Reshaping a minibinder against an Arthrobacter 4'-phosphopantetheinyl transferase family protein

The surface we are covering is the exposed edge of a beta strand, together with neighbouring strands, loops and a short helix. It belongs to a 4'-phosphopantetheinyl transferase family protein from an unclassified Arthrobacter, and our sequence may be just one domain. Every structure and outcome here comes from computation, with nothing measured at the bench.

Here is the target: MALSLSRAGGWTLLAAVVDAAPETRLGIDIEDPSRTGFDGFDALALAPAERLALRDLTADLLPAARARLWARKEAWLKMTGEGLRTAPSSVDVLECAGLRDLGPAETGLPAHLAAAVALSGPGQDAGSGGSGSS

And here is the starting binder, 79 residues long: RRRRRRRRRRRNKNGRVYVVLIAVKIGDDGDAEIYVYTFDDDGNWRRVRRIFRARAKPDEYGRFIRRVIRRVREIIRRR

In silico complex, binder last:
Amino acid sequence: MALSLSRAGGWTLLAAVVDAAPETRLGIDIEDPSRTGFDGFDALALAPAERLALRDLTADLLPAARARLWARKEAWLKMTGEGLRTAPSSVDVLECAGLRDLGPAETGLPAHLAAAVALSGPGQDAGSGGSGSS
Amino acid sequence: RRRRRRRRRRRNKNGRVYVVLIAVKIGDDGDAEIYVYTFDDDGNWRRVRRIFRARAKPDEYGRFIRRVIRRVREIIRRR
């Protein structure tokens, strides 16, 4: 049974996979936008296409957009089991199958927190996120 | 010619995945607001559905967790 946990902004999120194939993997993450505004964050944390996707956003939208990408990336890396062994900037999470944002409209999480869940699919060993065999 | 493979042949729900999410907010008074969600995935992440909401004091967290596990087990069995 796969488990994942994350904490941010006074919330704790725990996720568990139930009634699934034994190889099914899970990652979950919550992020506070106030933690993604550091100089150098984009180069450290974001893939080139992800940085390009931020170029058209106004400055007031950037913290939330960074947090969303980071939450996706952390959830993805937890799901693959690589964690920090894979450079976050080497993984592109803009359109990964098996990734989903967890928003306030359907989940009760506050709107200012970014949250994501990643779930391995059938044949996930083909590795949509496993491009980095580093 | 969709569904030519496993889904057509099996027709069962073993390919579906149920995820249980437990979101907990600790208030300034130490009380927890607890939300339990489920969603099923048949390849295209479906709707997340809140199935349980509770408020718990810190000394009740263990009892609450056991109750959540029991409710999730019941949902799966009913399936």

The binder's first strand pairs with that edge, making backbone hydrogen bonds to the target's Gly10, Thr12, Leu14, Ala16 and Val18. Its other strands reach the target's Trp11, Arg100, Thr107 and Val117, and its second helix lies by the target's Val18. All substitutions are in the binder, and each variant is compared with the incumbent, the best design so far.

We begin with alanine 23 to glutamine, tryptophan 45 to valine and arginine 47 to glutamine. The bottom line is poorer predicted binding, with no dependable placement on the target. In the incumbent, first-strand Ala23 sits against the target's Trp11, while third-strand Trp45 covers its Arg100, Val117 and Leu119, and Arg47 grazes Arg100. Crowding at 23 or losing the broad ring at 45 could be responsible.

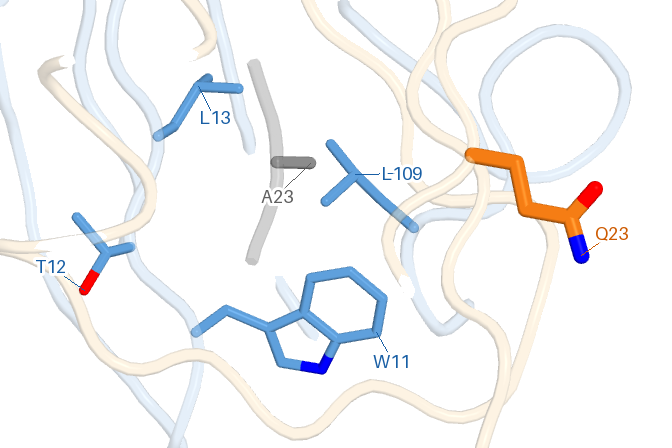
Alanine 23 to glutamine, overlaid on the earlier pose near Trp11, Leu13 and Leu109, with the old side chain gray, the new one orange and target residues blue. Here and below, any dashes link polar atoms that lie close in one sampled model; the text counts only contacts that most of the models share.

Next come valine 20 to alanine, alanine 23 to aspartate, lysine 25 to leucine and isoleucine 26 to glutamate. Note that these weaken predicted affinity, and the binder's position becomes uncertain. Val20 and Ile26 make backbone bonds to the target's Ala16 and Gly10, while Ala23 and Lys25 touch its Trp11. Alanine favors strands less than valine does, and a charge at 23 may be costly to bury.

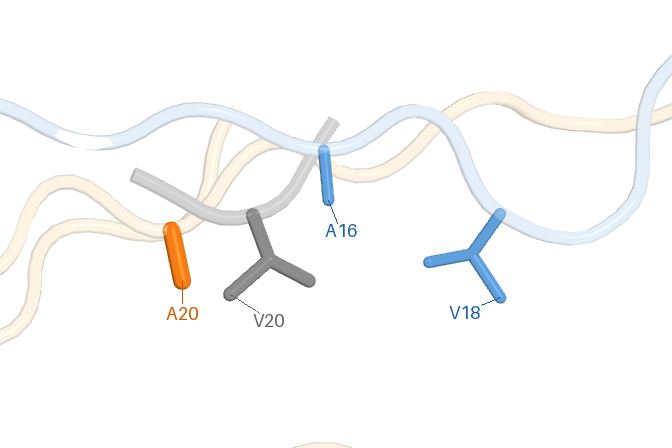
Valine 20 to alanine, overlaid on the earlier pose beside the target's Ala16 and Val18.

Once we change arginine 16 to leucine, alanine 23 to glycine, tyrosine 37 to phenylalanine and valine 72 to alanine, the binder is predicted to be weaker, without a reliable pose. Tyr37, on the second strand, hydrogen-bonds to the backbone of the target's Thr107 and Gly108, and phenylalanine has no hydroxyl to offer. Glycine also removes the methyl facing the target's Trp11. Arg16 and Val72 have little or no target contact to lose.

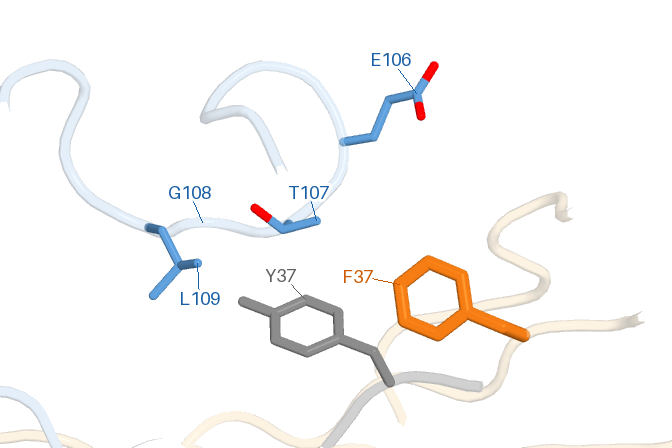
Tyrosine 37 to phenylalanine, overlaid on the earlier pose near the target's Glu106, Thr107 and Gly108.

Under lysine 25 to glutamate, isoleucine 26 to glutamate and isoleucine 69 to leucine, predicted binding is better, and this becomes the incumbent. Glu25 still lies against the target's Trp11, and Glu26 keeps the backbone bond to its Gly10 while adding packing there. On the second helix, where Ile69 made no lasting contact, Leu69 reaches the target's Met1, Ala16 and Val18. That greasy patch suits leucine, but the pose also shifts, moving Tyr35 from the target's Trp11 to its Glu106 and Thr107, so the credit stays with the group.

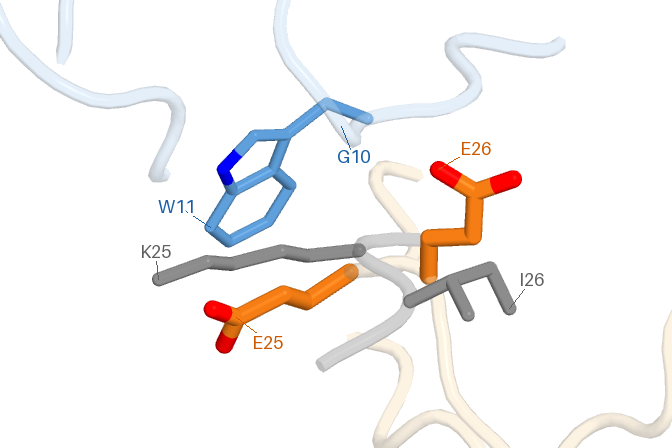
Isoleucine 26 to glutamate and lysine 25 to glutamate, beside the target's Gly10 and Trp11.

For glycine 62 to arginine, the bottom line is essentially unchanged predicted binding, so the incumbent stays. Neither residue at this second-helix position holds on to the target, which probably explains the tolerance.

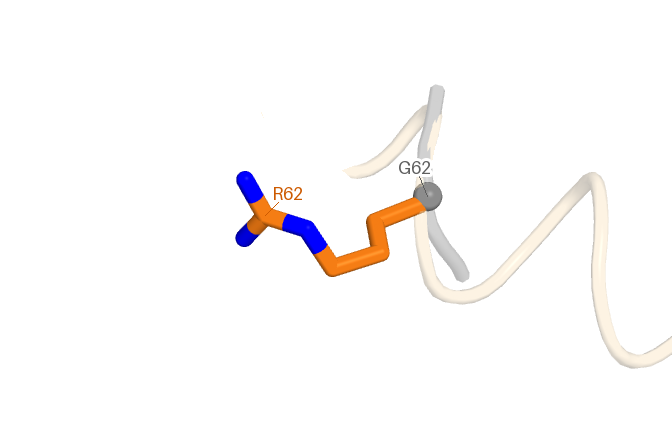
Glycine 62 to arginine, with no target residue near enough to draw.

Now take alanine 23 to tryptophan, arginine 73 to lysine and arginine 77 to tyrosine. Note the drop in predicted affinity. Trp23 adds the target's Leu13 to alanine's contacts, and Tyr77 newly hydrogen-bonds to the target's Asp19. But Lys73 gives up arginine's salt bridge to Asp19 and lies against the target's Met1 and Val18. The pose shifts, perhaps to accommodate the bulky ring at 23, so added contact need not mean a better fit.

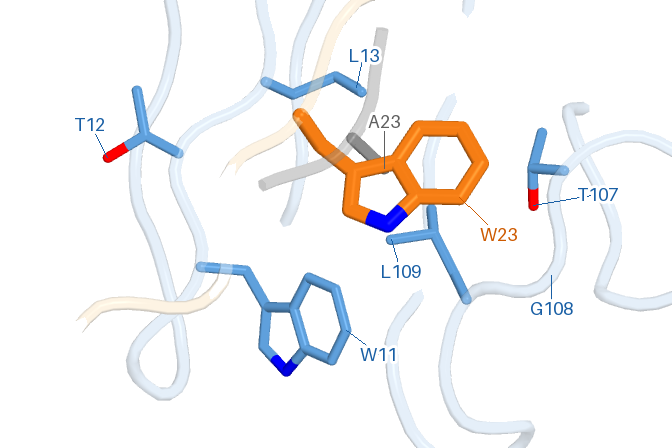
Alanine 23 to tryptophan, among the target's Trp11, Leu13, Thr107 and Leu109.

Once glutamate 25 to methionine is introduced, the binder is predicted to be neither tighter nor weaker, and we keep glutamate. Both side chains rest on the target's Trp11, suggesting that their carbon chains matter more than charge.

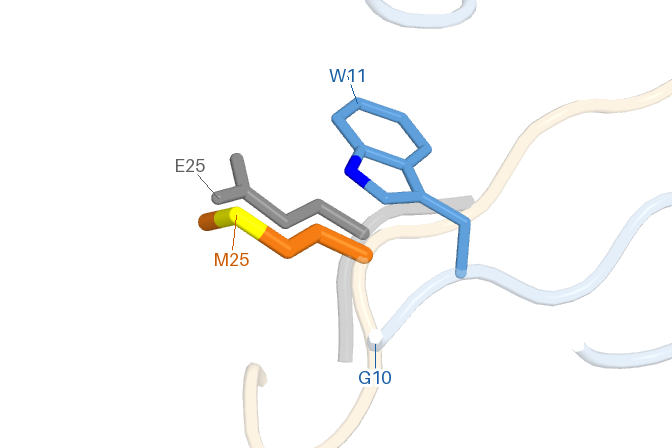
Glutamate 25 to methionine, beside the target's Gly10 and Trp11.

Under glutamate 26 to isoleucine, tyrosine 35 to tryptophan, phenylalanine 39 to histidine and arginine 73 to glutamate, predicted binding is far worse, and no trustworthy pose emerges. Glu26 meets the target's Gly10, and on the second strand Tyr35 meets its Glu106 and Thr107, and Phe39 its Leu119. The replacements may fit these spots poorly, while Glu73 puts a negative charge where arginine pairs with the target's Asp19.

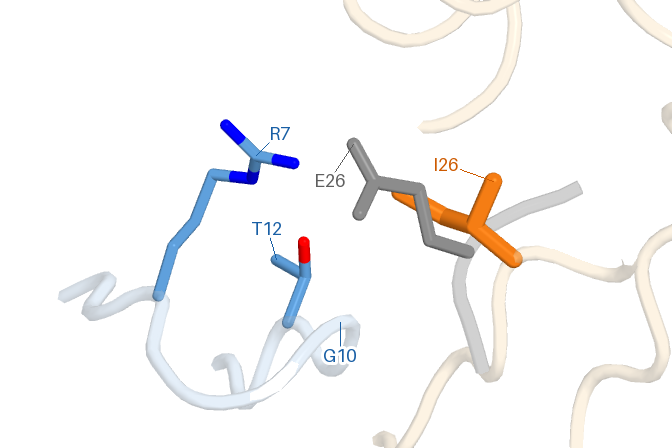
Glutamate 26 to isoleucine, near the target's Arg7, Gly10 and Thr12.

With alanine 32 to valine, aspartate 41 to arginine and isoleucine 76 to valine, the bottom line is about the same predicted binding, and the incumbent stands. Position 32 stays clear of the target. Arg41 reaches from a loop to the target's Pro122, and helix position 76 trades the target's Val18 for its Asp19. Arg73 loses its salt bridge, so either that is dispensable or the gains offset it.

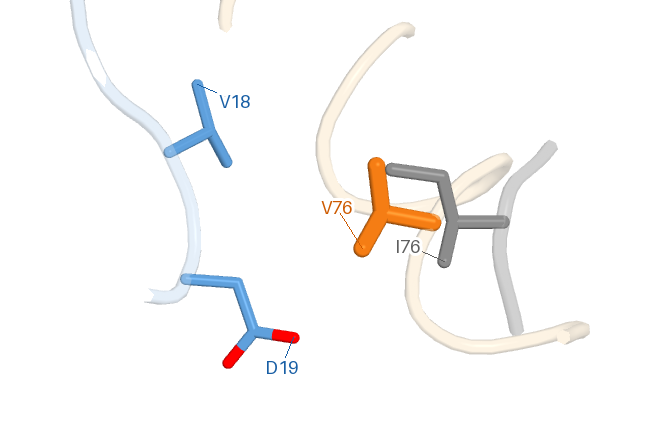
Isoleucine 76 to valine, beside the target's Val18 and Asp19.

Then we have isoleucine 51 to proline. Note that it improves predicted affinity, giving us a new incumbent. Neither residue at this loop position steadily touches the target. Elsewhere, Tyr35 gains a hydrogen bond to the backbone of the target's Gly108, Tyr61 reaches its Leu5, and Ala23 leaves its Leu109. Proline restricts the backbone, so it may help indirectly by steadying the fold.

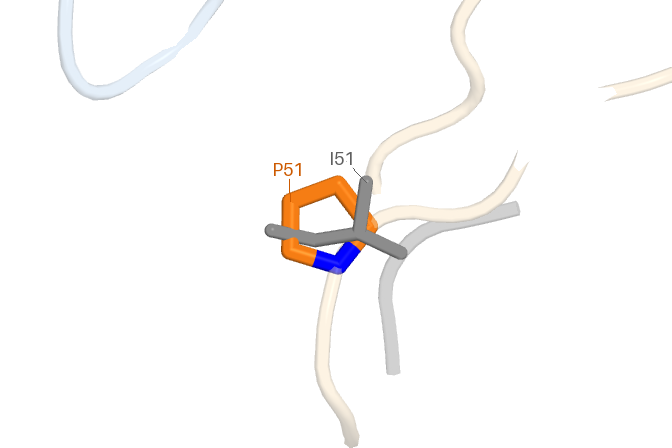
Isoleucine 51 to proline, with no target residue within drawing range.

Once alanine 23 to glycine, leucine 69 to histidine and arginine 73 to glutamate are introduced, we have a weaker predicted binder. Gly23 exchanges packing on the target's Trp11 for a backbone bond to its Thr107. His69 keeps the target's Met1 but swaps Ala16 for Val18, which Glu73 only skims where arginine made firm contact. Polar groups on this greasy patch, or a floppier strand, could explain the loss.

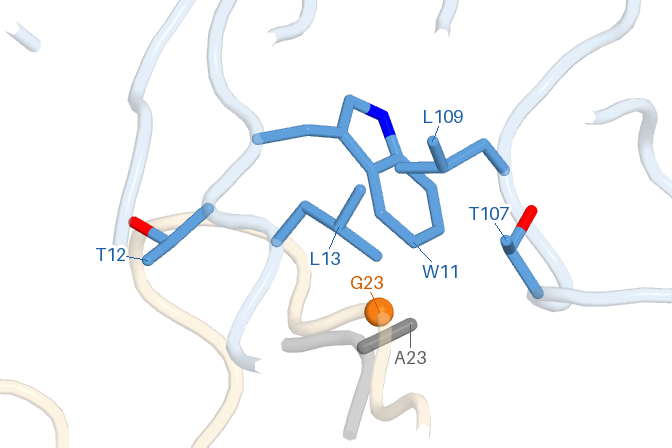
Alanine 23 to glycine, near the target's Trp11, Thr107 and Leu109.

Under tyrosine 18 to threonine alone, predicted binding is worse. This first-strand position keeps its backbone bond to the target's Val18, and threonine even adds packing on the target's Val18 and Asp19. Tyr61 slips off the target's Leu5, but other contacts appear, so the contacts do not readily explain the decline.

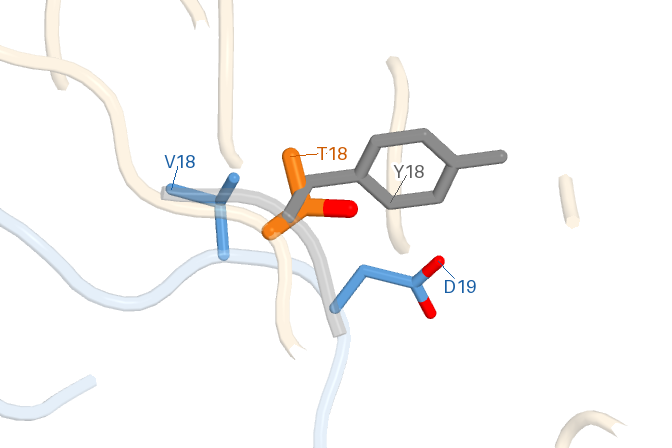
Tyrosine 18 to threonine, beside the target's Val18 and Asp19.

For valine 20 to phenylalanine, alanine 23 to leucine, glutamate 25 to alanine and tyrosine 37 to lysine, the bottom line is much poorer predicted binding, with no convincing placement. Larger side chains at 20 and 23 may crowd the strand pairing. Ala25 offers the target's Trp11 less surface, and Lys37 removes the tyrosine that rests on the target's Glu106 and hydrogen-bonds to its backbone.

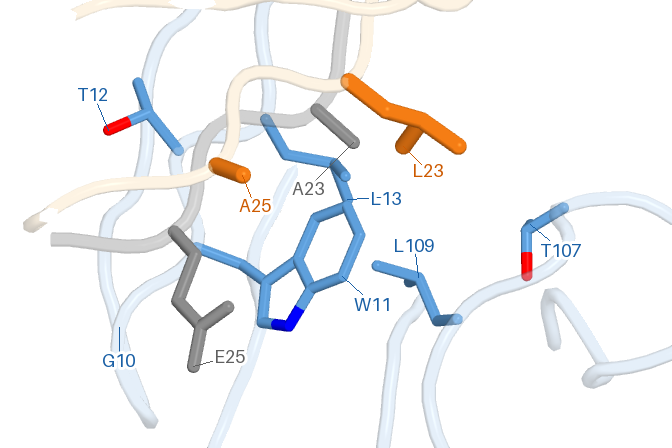
Alanine 23 to leucine and glutamate 25 to alanine, near the target's Trp11, Leu13 and Leu109.

Consider leucine 21 to glycine, tyrosine 35 to glutamine and phenylalanine 39 to arginine. Note a large fall in predicted affinity. Leu21 sits against the target's Ala15 and Leu102, whereas glycine merely brushes its Leu14. Gln35 keeps the target's Glu106 but loses Thr107 and the Gly108 hydrogen bond. Arg39 still meets the target's Leu119, though it brings a charge there. Together they probably strip away too much hydrophobic packing.

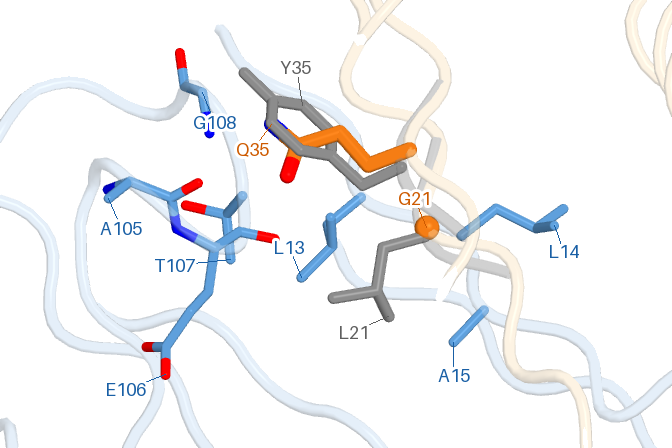
Tyrosine 35 to glutamine and leucine 21 to glycine, near the target's Ala15, Glu106, Thr107 and Gly108.

Once tyrosine 61 to threonine is introduced, predicted binding is about as tight as before, and we keep tyrosine. The ring reaches from the second helix to the target's Leu5 and Thr12. Threonine holds neither, so those contacts seem to contribute little.

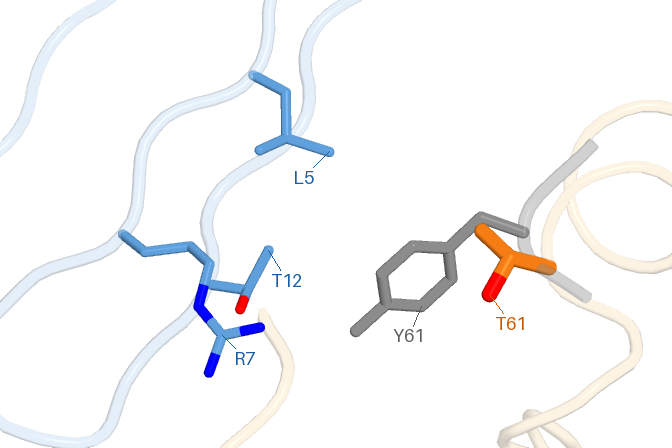
Tyrosine 61 to threonine, near the target's Leu5, Arg7 and Thr12.

Under glutamate 25 to lysine, glutamate 26 to glutamine and arginine 47 to glutamate, predicted binding is worse. Lys25 still touches the target's Trp11. Neutral Gln26 keeps the backbone bond but loses the salt bridge that Glu26 makes in the incumbent with the target's Arg7. Glu47 loses arginine's hydrogen bond to the backbone of the target's Ala105. Either missing polar contact could matter.

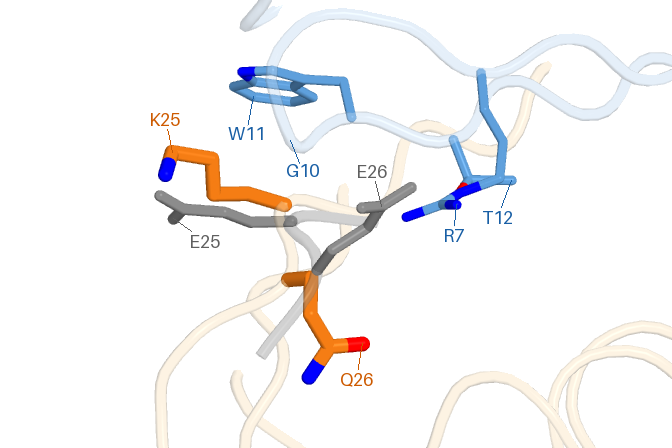
Glutamate 26 to glutamine and glutamate 25 to lysine, near the target's Arg7, Gly10 and Trp11.

Now we change valine 17 to isoleucine, aspartate 31 to arginine, aspartate 41 to arginine and arginine 73 to glutamine. The bottom line is improved predicted binding, and this becomes the incumbent. In the loop before the first strand, the larger Ile17 settles on the target's Ala20, which valine only grazes. Neither new arginine holds the target, and Gln73 loosens the contact with its Val18. The isoleucine is a plausible contributor, but no variant isolates it.

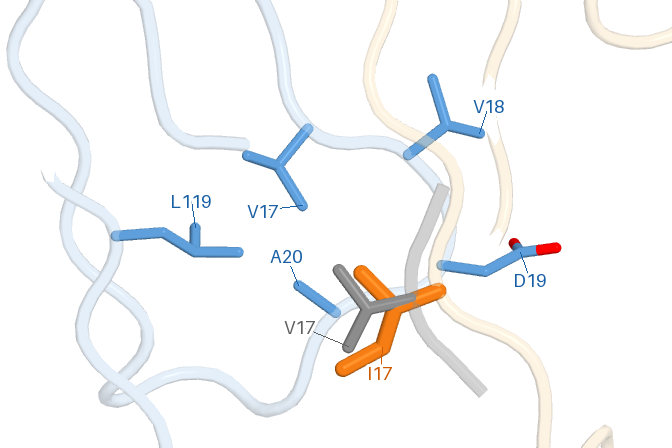
Valine 17 to isoleucine, near the target's Val17, Asp19, Ala20 and Leu119.

That design is the best overall, with a confidently modelled interface and far better predicted binding than the start. It carries Ile17, Glu25, Glu26, Arg31, Arg41, Pro51, Leu69 and Gln73.

Here is its sequence: RRRRRRRRRRRNKNGRIYVVLIAVEEGDDGRAEIYVYTFDRDGNWRRVRRPFRARAKPDEYGRFIRRVLRRVQEIIRRR

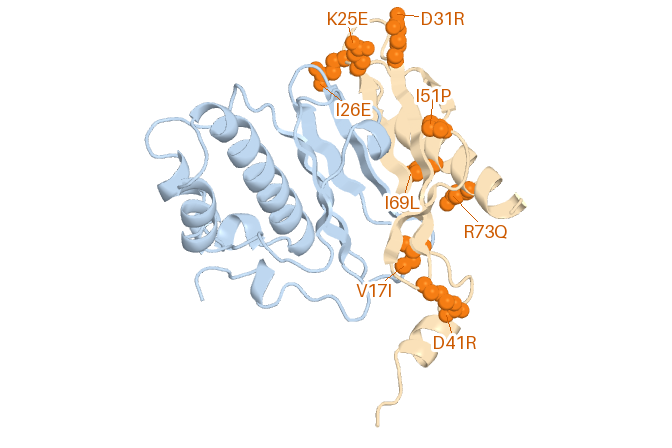
The final complex, target pale blue and binder pale orange, with side chains that differ from the start as orange spheres.

So what does this target want? The predictions favor an intact edge strand, paired through binder positions 18, 20, 22, 24 and 26. Along it, they favor tyrosine over threonine at 18, leucine at 21 against the target's Ala15 and Leu102, and a small alanine at 23 beside its Trp11. Position 25 accepts glutamate or methionine, while glutamate at 26 complements the target's Arg7.

Beyond that strand, the predictions favor binder tyrosines at 35 and 37 and arginine at 47, hydrogen-bonding to the target's backbone between Ala105 and Gly108. Hydrophobic Ile17, Phe39, Trp45 and Leu69 cover the target's Ala20, Leu119, Val117 and Met1, respectively. Away from the interface, proline at 51 helps, while 61 and 62 tolerate the changes tried.

The predictions argue against bulk, charge or glycine at binder position 23, against removing the second strand's aromatic rings, and against glutamate at 73 near the target's Asp19. Those warnings come from grouped substitutions, so they are best read as tendencies.